Client: Which surface of the target does this binder cover?

Consultant: Mostly a set of strands, with some neighbouring loops, on the bacterial inorganic pyrophosphatase Ppa. Every structure and effect on binding here comes from computation rather than experiment.

Client: The target sequence is: MITTSLEKIGNKEIAAYERPKNLRATSVPFTGSPRNHPIDTEKIQLVTDAFSRLAAYYEFRADDIAFIEELASLVDPEGEVAPMVRVWVKRSSIGLRAFPFLVDEPKMSDQES

The starting binder, a 63-residue minibinder, is: MRREYHVLNITFSDEDLTEEEALEKAREVLAEYLRDNPNLSPVPGARLRIGPGEDAVVLVRER

In silico complex, binder last:
Amino acid sequence: MITTSLEKIGNKEIAAYERPKNLRATSVPFTGSPRNHPIDTEKIQLVTDAFSRLAAYYEFRADDIAFIEELASLVDPEGEVAPMVRVWVKRSSIGLRAFPFLVDEPKMSDQES
Amino acid sequence: MRREYHVLNITFSDEDLTEEEALEKAREVLAEYLRDNPNLSPVPGARLRIGPGEDAVVLVRER
């Protein structure tokens, strides 16, 4: 179903049809798996590795997105499907890229002794 | 012990901003991110940079 998991992201509908003219001149593209922001409904997260628990993601305000186009979904080895999109973010907009990761900290006392 | 770190890069969709304008906007974005993630704290010594190949803000999650 084309609208089941992607109908709205931060009050933006995802579409895979006609894009605005001159989109490349006025916007910059980013690719990933779309995700609603956990706290702010005016923001969209774009996960760069749809199947990682701690994937890097972009975060943009929905109002800064000019166009969202649907891309081919990804399928992991276990058959789980992740939607993919290209978001076109207006030039001069602010976003962030977050890269969360876990570190198994070494035994600090061993290293200091 | 397992620790969760976040490396943040503030991203602009355009390079027309002056460095001063970019830093001010980056501080606003960082402040907003920290409000949305109250269990994350900056790692001392990390520097906020704008642009490719720049140092990033490093945050750590406390329990």
């Amino acid at each position: 179903m084309i609208t089941t998991s992607l109908e709205k992201i931060g009050n933006k509908e995802i579409a895979a049809y006609e894009r605005p003219k001159n989109l490349r001149a006025t916007s910059v593209p980013f690719t990933g798996s779309p995700r609603n922001h956990p706290i702010d409904t005016e923001k969209i997260q774009l996960v760069t590795d749809a199947f990682s628990r701690l994937a890097a993601y972009y975060e943009f305000r929905a109002d800064d997105i000019a166009f969202i186009e649907e891309l081919a979904s990804l399928v992991d080895p276990e058959g789980e499907v992740a939607p993919m999109v290209r978001v076109w973010v207006k030039r001069s907009s602010i976003g962030l890229r977050a890269f969360p990761f876990l570190v198994d900290e070494p035994k600090m006392s061993d290293q200091e002794s | 012990m397992r620790r969760e770190y976040h490396v943040l890069n503030i991203t602009f969709s355009d390079e027309d901003l002056t460095e001063e304008e970019a830093l001010e906007k980056a501080r606003e974005v960082l402040a907003e991110y920290l409000r949305d993630n109250p269990n994350l704290s900056p790692v001392p010594g990390a520097r906020l940079r704008i642009g490719p190949g720049e140092d990033a803000v490093v945050l750590v999650r406390e329990r």

If we make L8G and D14L in the binder, do we lose affinity?

Consultant: Yes, predicted affinity falls. Neither design settles into a reliable pose, so contacts cannot explain it. The start remains the working design.

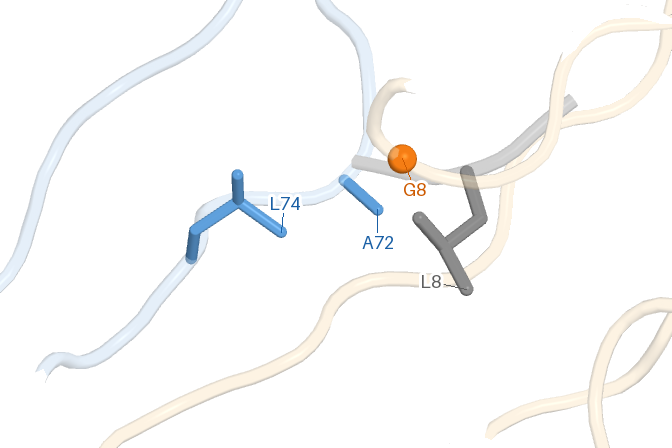
L8G near target A72 and L74, with the old binder overlaid on the new pose; old side chains are gray, new ones orange and target residues blue. Dashes in these pictures mark polar contacts in a single prediction; some don't hold up in repeat predictions, and the text doesn't count them.

Client: Do D14E and E32R make the association less stable?

Consultant: Yes, it is predicted to be less stable. A loop acid lengthens and a helix charge reverses, but the binder's placement remains too uncertain to interpret.

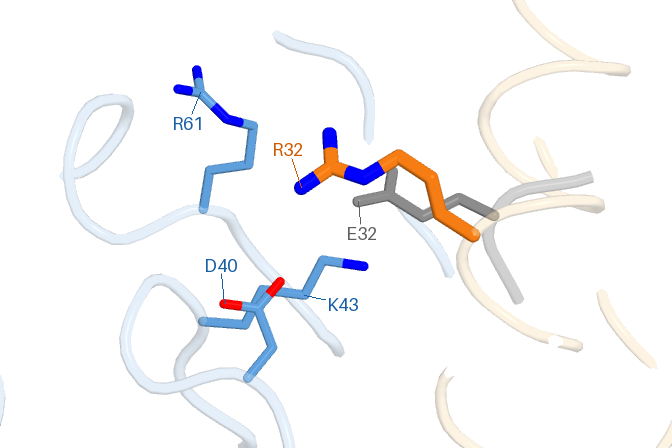
E32R with target D40, K43 and R61.

Client: Evaluate R3E with I10Q against the working design.

Consultant: This mutant probably underperforms it. The first strand trades a positive charge for a negative one and a hydrophobic residue for a polar one, again without a dependable pose.

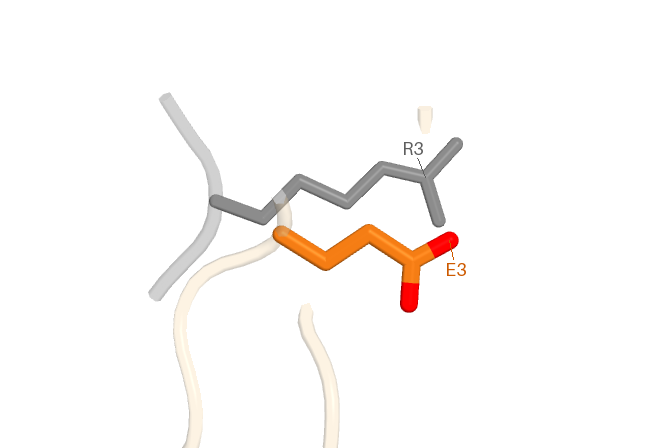
R3E, with the old binder overlaid and no target residue close enough to draw.

Client: Do M1H and H6R weaken or strengthen the grip?

Consultant: They strengthen the predicted grip greatly, and this becomes the working design. A credible pose emerges: binder H1 forms a backbone hydrogen bond with target E105 and rests against K107, while binder R6 hydrogen-bonds to target Y57 and lies on P100. Arginine's reach may help position the strand, though either mutation could be responsible.

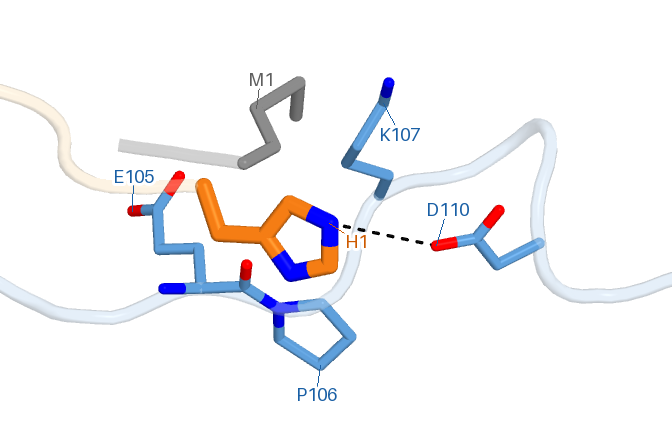
M1H with target E105, P106, K107 and D110.

Client: Claim: the E4L, E15H mutant and the working design bind about equally. True or false?

Consultant: True, as modelled, so the working design stays. Position 4 lies against target L102 either way, and position 15 only grazes target S92. Binder S13 gains a backbone bond to S92 and binder D14 a salt bridge to target R91, without net benefit.

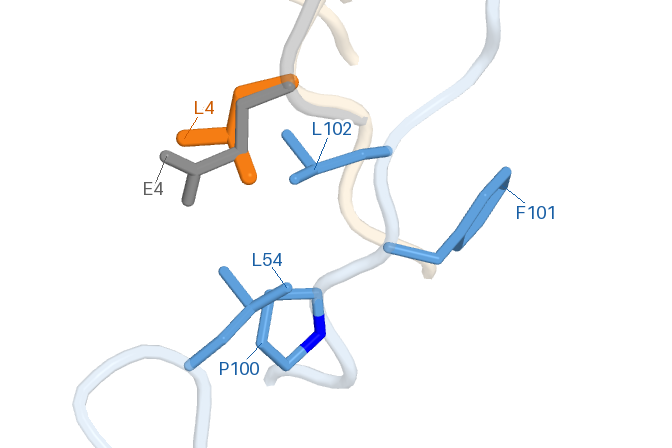
E4L with target L54, P100, F101 and L102.

Client: Is it correct that R2W with K25F outperforms the working design?

Consultant: Incorrect; it is predicted to do far worse. Binder R2 lies against target L102, and binder K25 against target I94. With aromatics there, the pose becomes unreliable. Rigid rings may fit poorly where flexible chains serve.

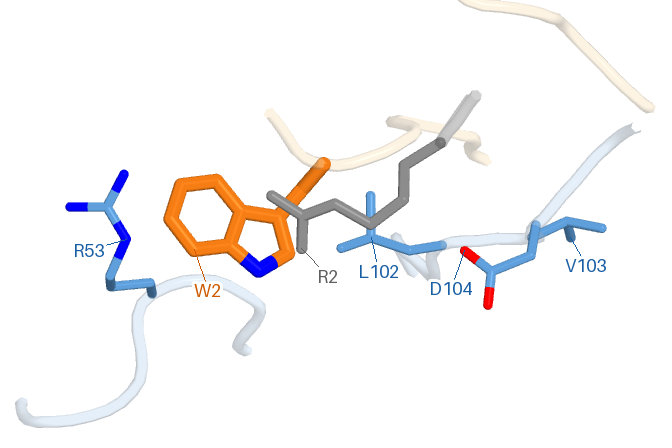
R2W overlaid on the earlier pose, with target R53, L102, V103 and D104.

Client: If we make Y33W and L59I, do we lose affinity?

Consultant: Yes, computed affinity drops. On the binder's helix, Y33 hydrogen-bonds to target Y57 and touches E59 and L96; tryptophan, lacking the hydroxyl, keeps only L96. Binder I59 also loses leucine's contact with target F101. Either loss could matter.

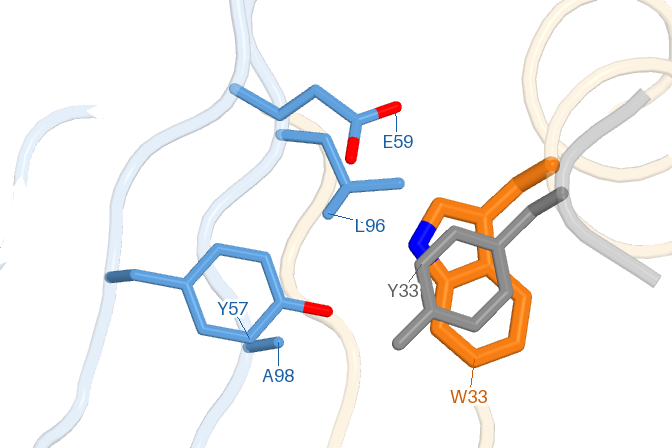
Y33W with target Y57, E59, L96 and A98.

Client: Do Y5A and E32D destabilize the association?

Consultant: Yes, modelled stability falls. Binder A5 keeps the backbone bond to target F101 but cannot reach V103 or hydrogen-bond to E105 as tyrosine does. Binder D32 retains the salt bridge to target K43, making position 5 the likelier cause.

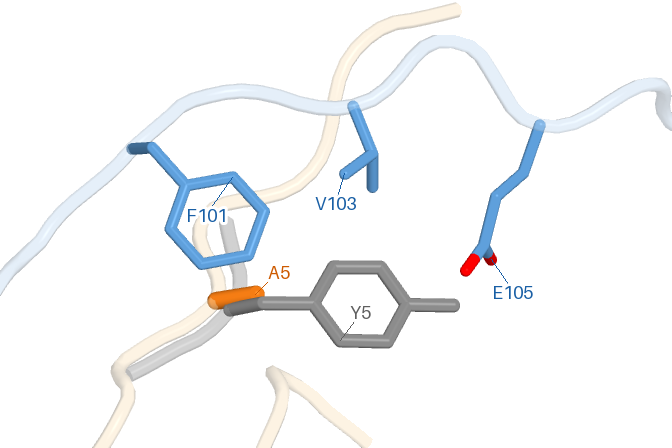
Y5A with target F101, V103 and E105.

Client: How does E4L with S13I compare?

Consultant: It probably outperforms the working design, and replaces it. Binder S13 only leans on target S92, whereas isoleucine nestles among V28, F30, V89 and S93, with backbone bonds to S92 and S93. Binder L4 stays on target L102, and binder D14 pairs with target R91. Since E4L and that salt bridge appeared earlier without benefit, filling the hydrophobic pocket is the likely explanation.

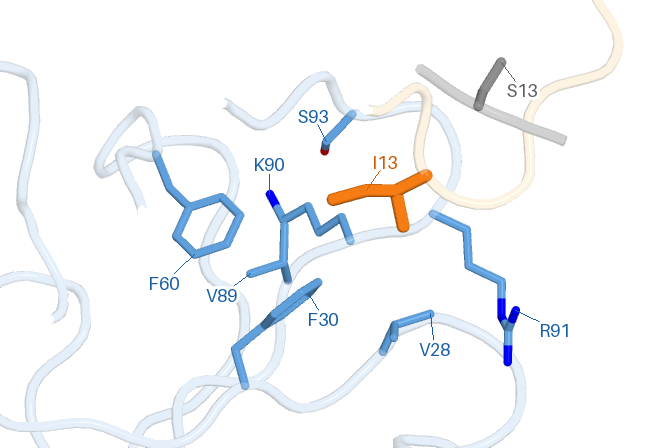
S13I, with the old binder overlaid, near target V28, F30, F60, V89, K90, R91 and S93.

Client: Do R3H and Y5V loosen or tighten the grip?

Consultant: They loosen it, by prediction. The backbone bonds survive, but target E105 loses its salt bridge with binder R3 and its hydrogen bond with binder Y5. Valine also gives up packing against target F101. Shorter side chains seem unable to serve this acid.

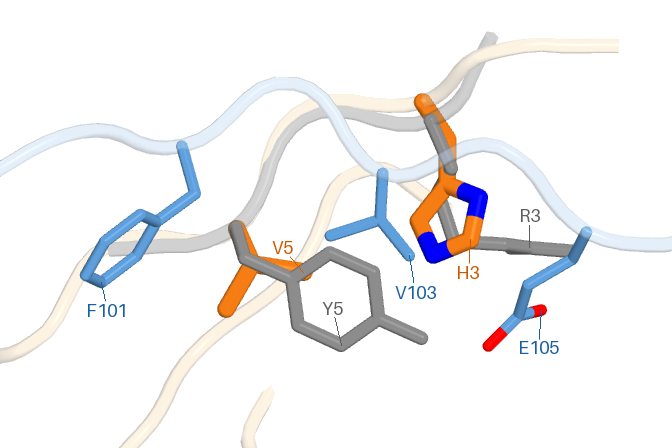
Y5V and R3H with target F101, V103 and E105.

Client: True or false: the L4Y, Y5F mutant binds about as well as the working design?

Consultant: False; predicted binding is far worse. Binder F5 still covers target F101 and V103 but has no hydroxyl for E105. Binder Y4 keeps target L102 and adds L54. The lost hydrogen bond may contribute, but the contacts do not explain so large a drop.

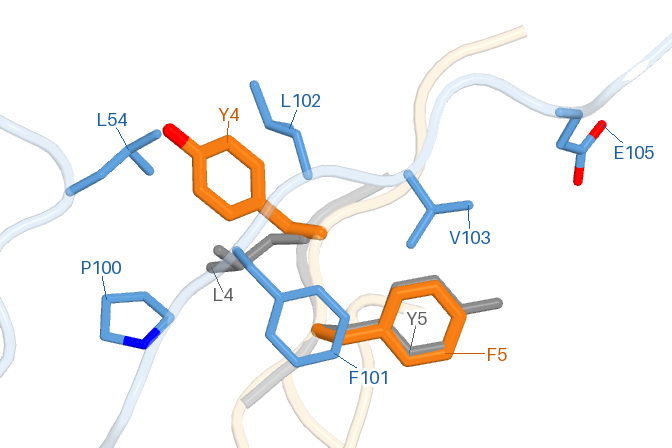
Y5F and L4Y with target L54, P100, F101, L102, V103 and E105.

Client: Would I be correct that I13T with E32D outperforms the working design?

Consultant: No, it is expected to underperform. Binder T13 hydrogen-bonds to the target backbone at S92 and S93 and touches R91, but leaves V28, F30 and V89 uncovered. The shorter binder D32 loses the salt bridge to target K43. Both changes plausibly hurt.

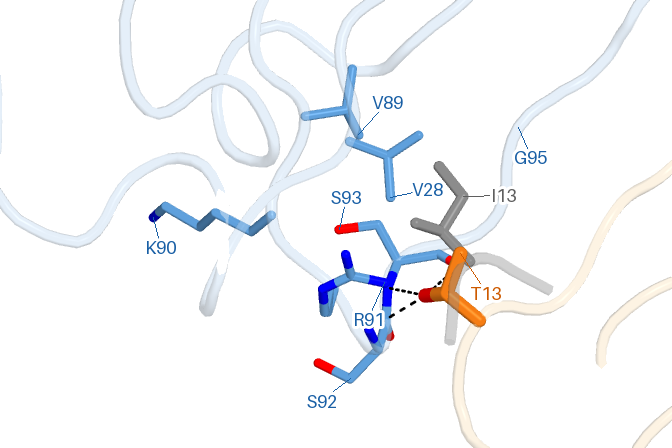
I13T with target V28, V89, K90, R91, S92, S93 and G95.

Client: If we make T11L and D14G, do we lose affinity?

Consultant: No, we gain predicted affinity, and this becomes the working design. Binder L11 keeps threonine's backbone bond to target G95 and adds packing against G95 and Y58. In the binder's loop, G14 gives up the salt bridge to target R91. Added hydrophobic contact may outweigh that loss, or glycine's flexibility may help.

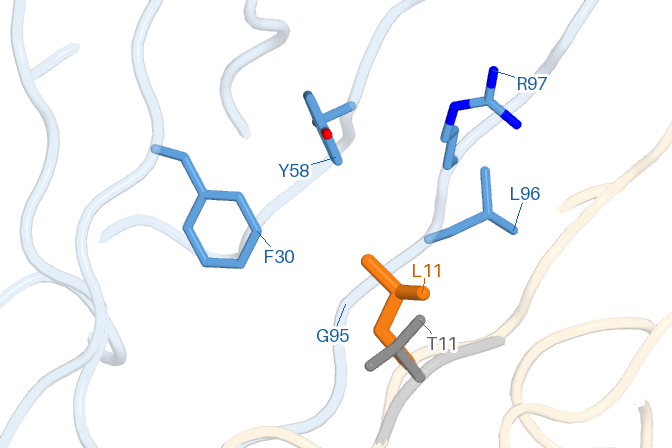
T11L with target F30, Y58, G95, L96 and R97.

Client: Do H1Q and L59Y make the association less stable?

Consultant: No, computed stability is about the same, so the working design stays. Binder Q1 loses contact with target K107 but keeps the backbone bond to E105, and binder Y59 meets target F101 as leucine does. Both positions appear to have some latitude.

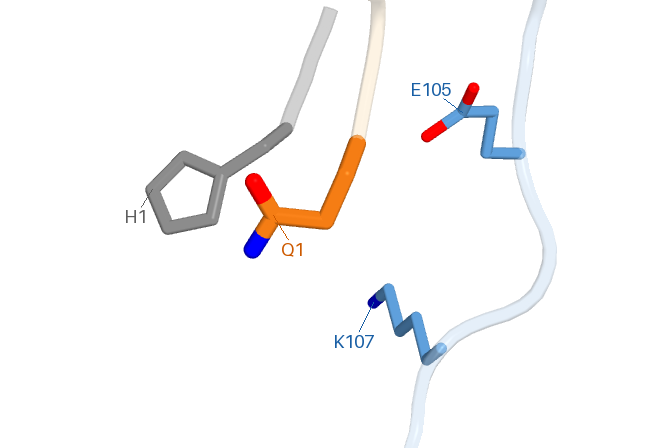
H1Q with target E105 and K107.

Client: Evaluate N9L with I13S.

Consultant: It probably falls short of the working design. Binder L9 keeps the backbone bond to target R97 and touches F99, but loses asparagine's additional hydrogen bond to R97. Binder S13 bonds to the target backbone yet vacates the pocket of V28, F30, F60 and V89, much as threonine does.

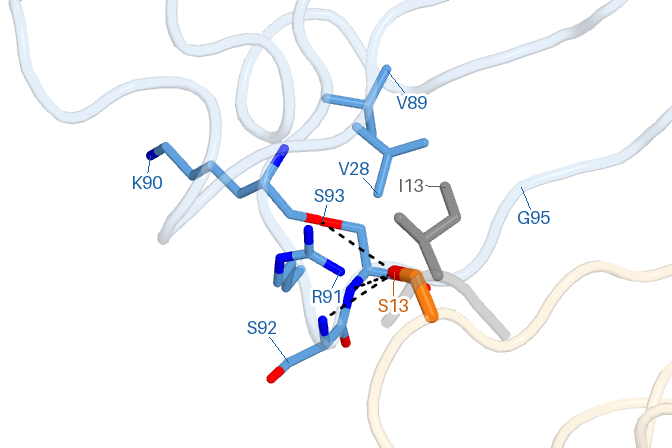
I13S with target V28, V89, K90, R91, S92, S93 and G95.

Client: Do R6H and L11H weaken or strengthen the grip?

Consultant: They weaken the modelled grip. Binder H6 keeps target P100 but loses F99 and the hydrogen bond to Y57. Binder H11 retains its backbone bond to target G95 but no longer packs there or on Y58. Histidine seems too short at 6 and perhaps too polar at 11.

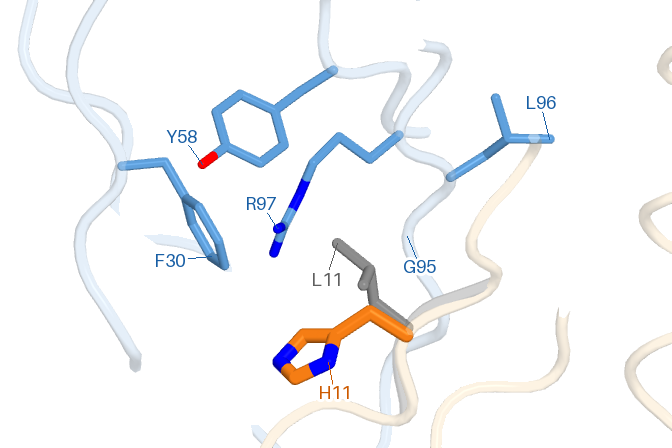
L11H with target F30, Y58, G95, L96 and R97.

Client: Claim: H1Y with I13S leaves binding about equal. True or false?

Consultant: False; the mutant is predicted to bind worse. Binder Y1 keeps histidine's contacts and adds a hydrogen bond to target K107. Binder S13 touches only target R91, losing both the pocket and the backbone bonds to S92 and S93, which probably outweighs that addition.

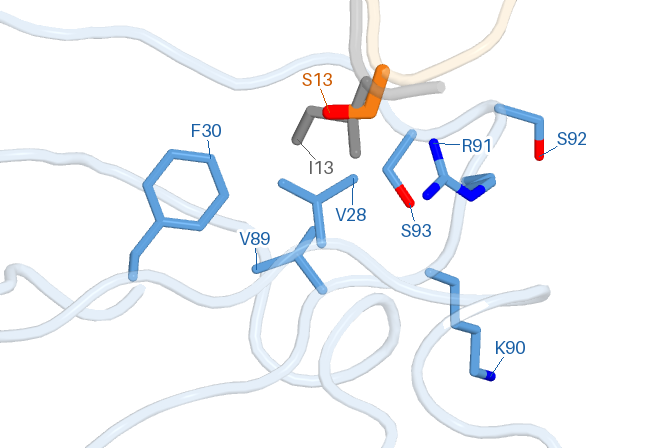
I13S with target V28, F30, V89, K90, R91, S92 and S93.

Client: Is it correct that I13A with D36E beats the working design?

Consultant: Incorrect; it likely underperforms. Binder A13 preserves the backbone bonds but is too small to fill the pocket, suggesting that strand pairing alone falls short. Binder E36 stays on target H37 and I39 and gains a salt bridge to K43, but sits near the like charge of E59 as well as D40.

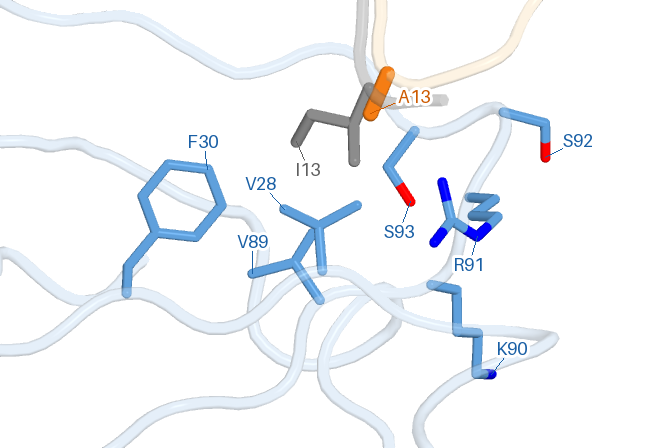
I13A with target V28, F30, V89, K90, R91, S92 and S93.

Client: If we make R3H and Y33R, do we lose affinity?

Consultant: Yes, predicted affinity falls sharply. Binder H3 again loses the salt bridge to target E105. Binder R33 pairs with target E59, but loses the hydrogen bond to Y57 and brings positive charge near K43. Binder E32 and D36 lose target contacts too, suggesting a displaced helix.

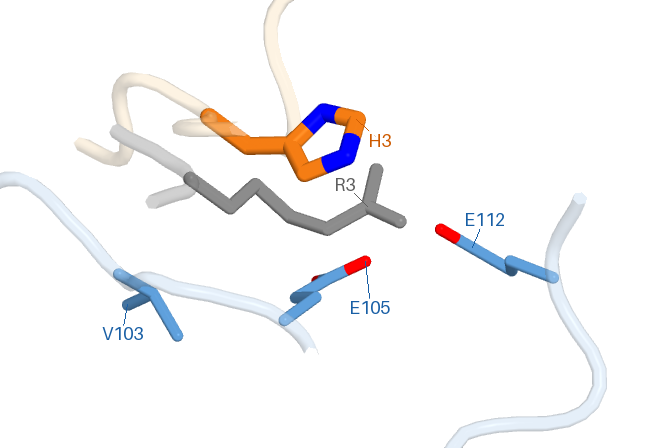
R3H with target V103, E105 and E112.

Client: Which design comes out best overall?

Consultant: The one carrying M1H, H6R, E4L, S13I, T11L and D14G. It is predicted to bind far better than the start, with a confidently modelled interface.

Its sequence is: HRRLYRVLNILFIGEDLTEEEALEKAREVLAEYLRDNPNLSPVPGARLRIGPGEDAVVLVRER

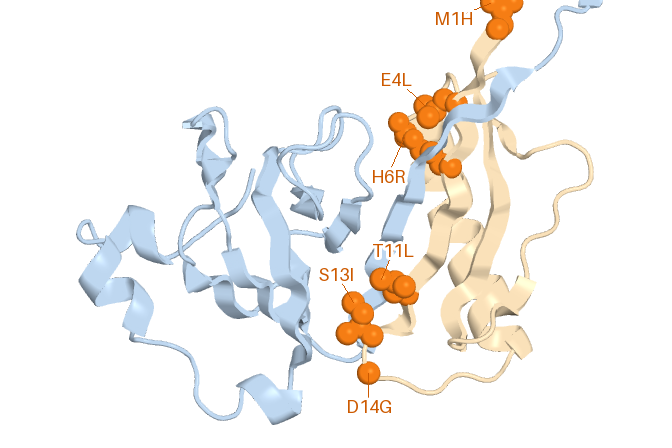
The final complex, with the target pale blue, the binder pale orange and side chains that differ from the start as orange spheres.

Client: What does this target want from a binder?

Consultant: The predictions favor a binder strand whose backbone pairs along the target from S92 to E105, with side chains matched to each stretch. At one end, they favor hydrophobic residues: isoleucine at binder position 13 for the pocket of target V28, F30, F60 and V89, and leucine at 11 against Y58. Further along, they favor polar groups with reach: binder N9 for target R97, binder R6 for target Y57, and binder R3 and Y5 for target E105. From the helix, binder Y33 also engages target Y57, and binder E32 pairs with target K43.

They disfavor small or polar residues at binder position 13, histidine at 3, replacing the tyrosines at 5 and 33, and aromatics at 2 and 25 together. Because mutations come in pairs, each single-position preference remains an inference.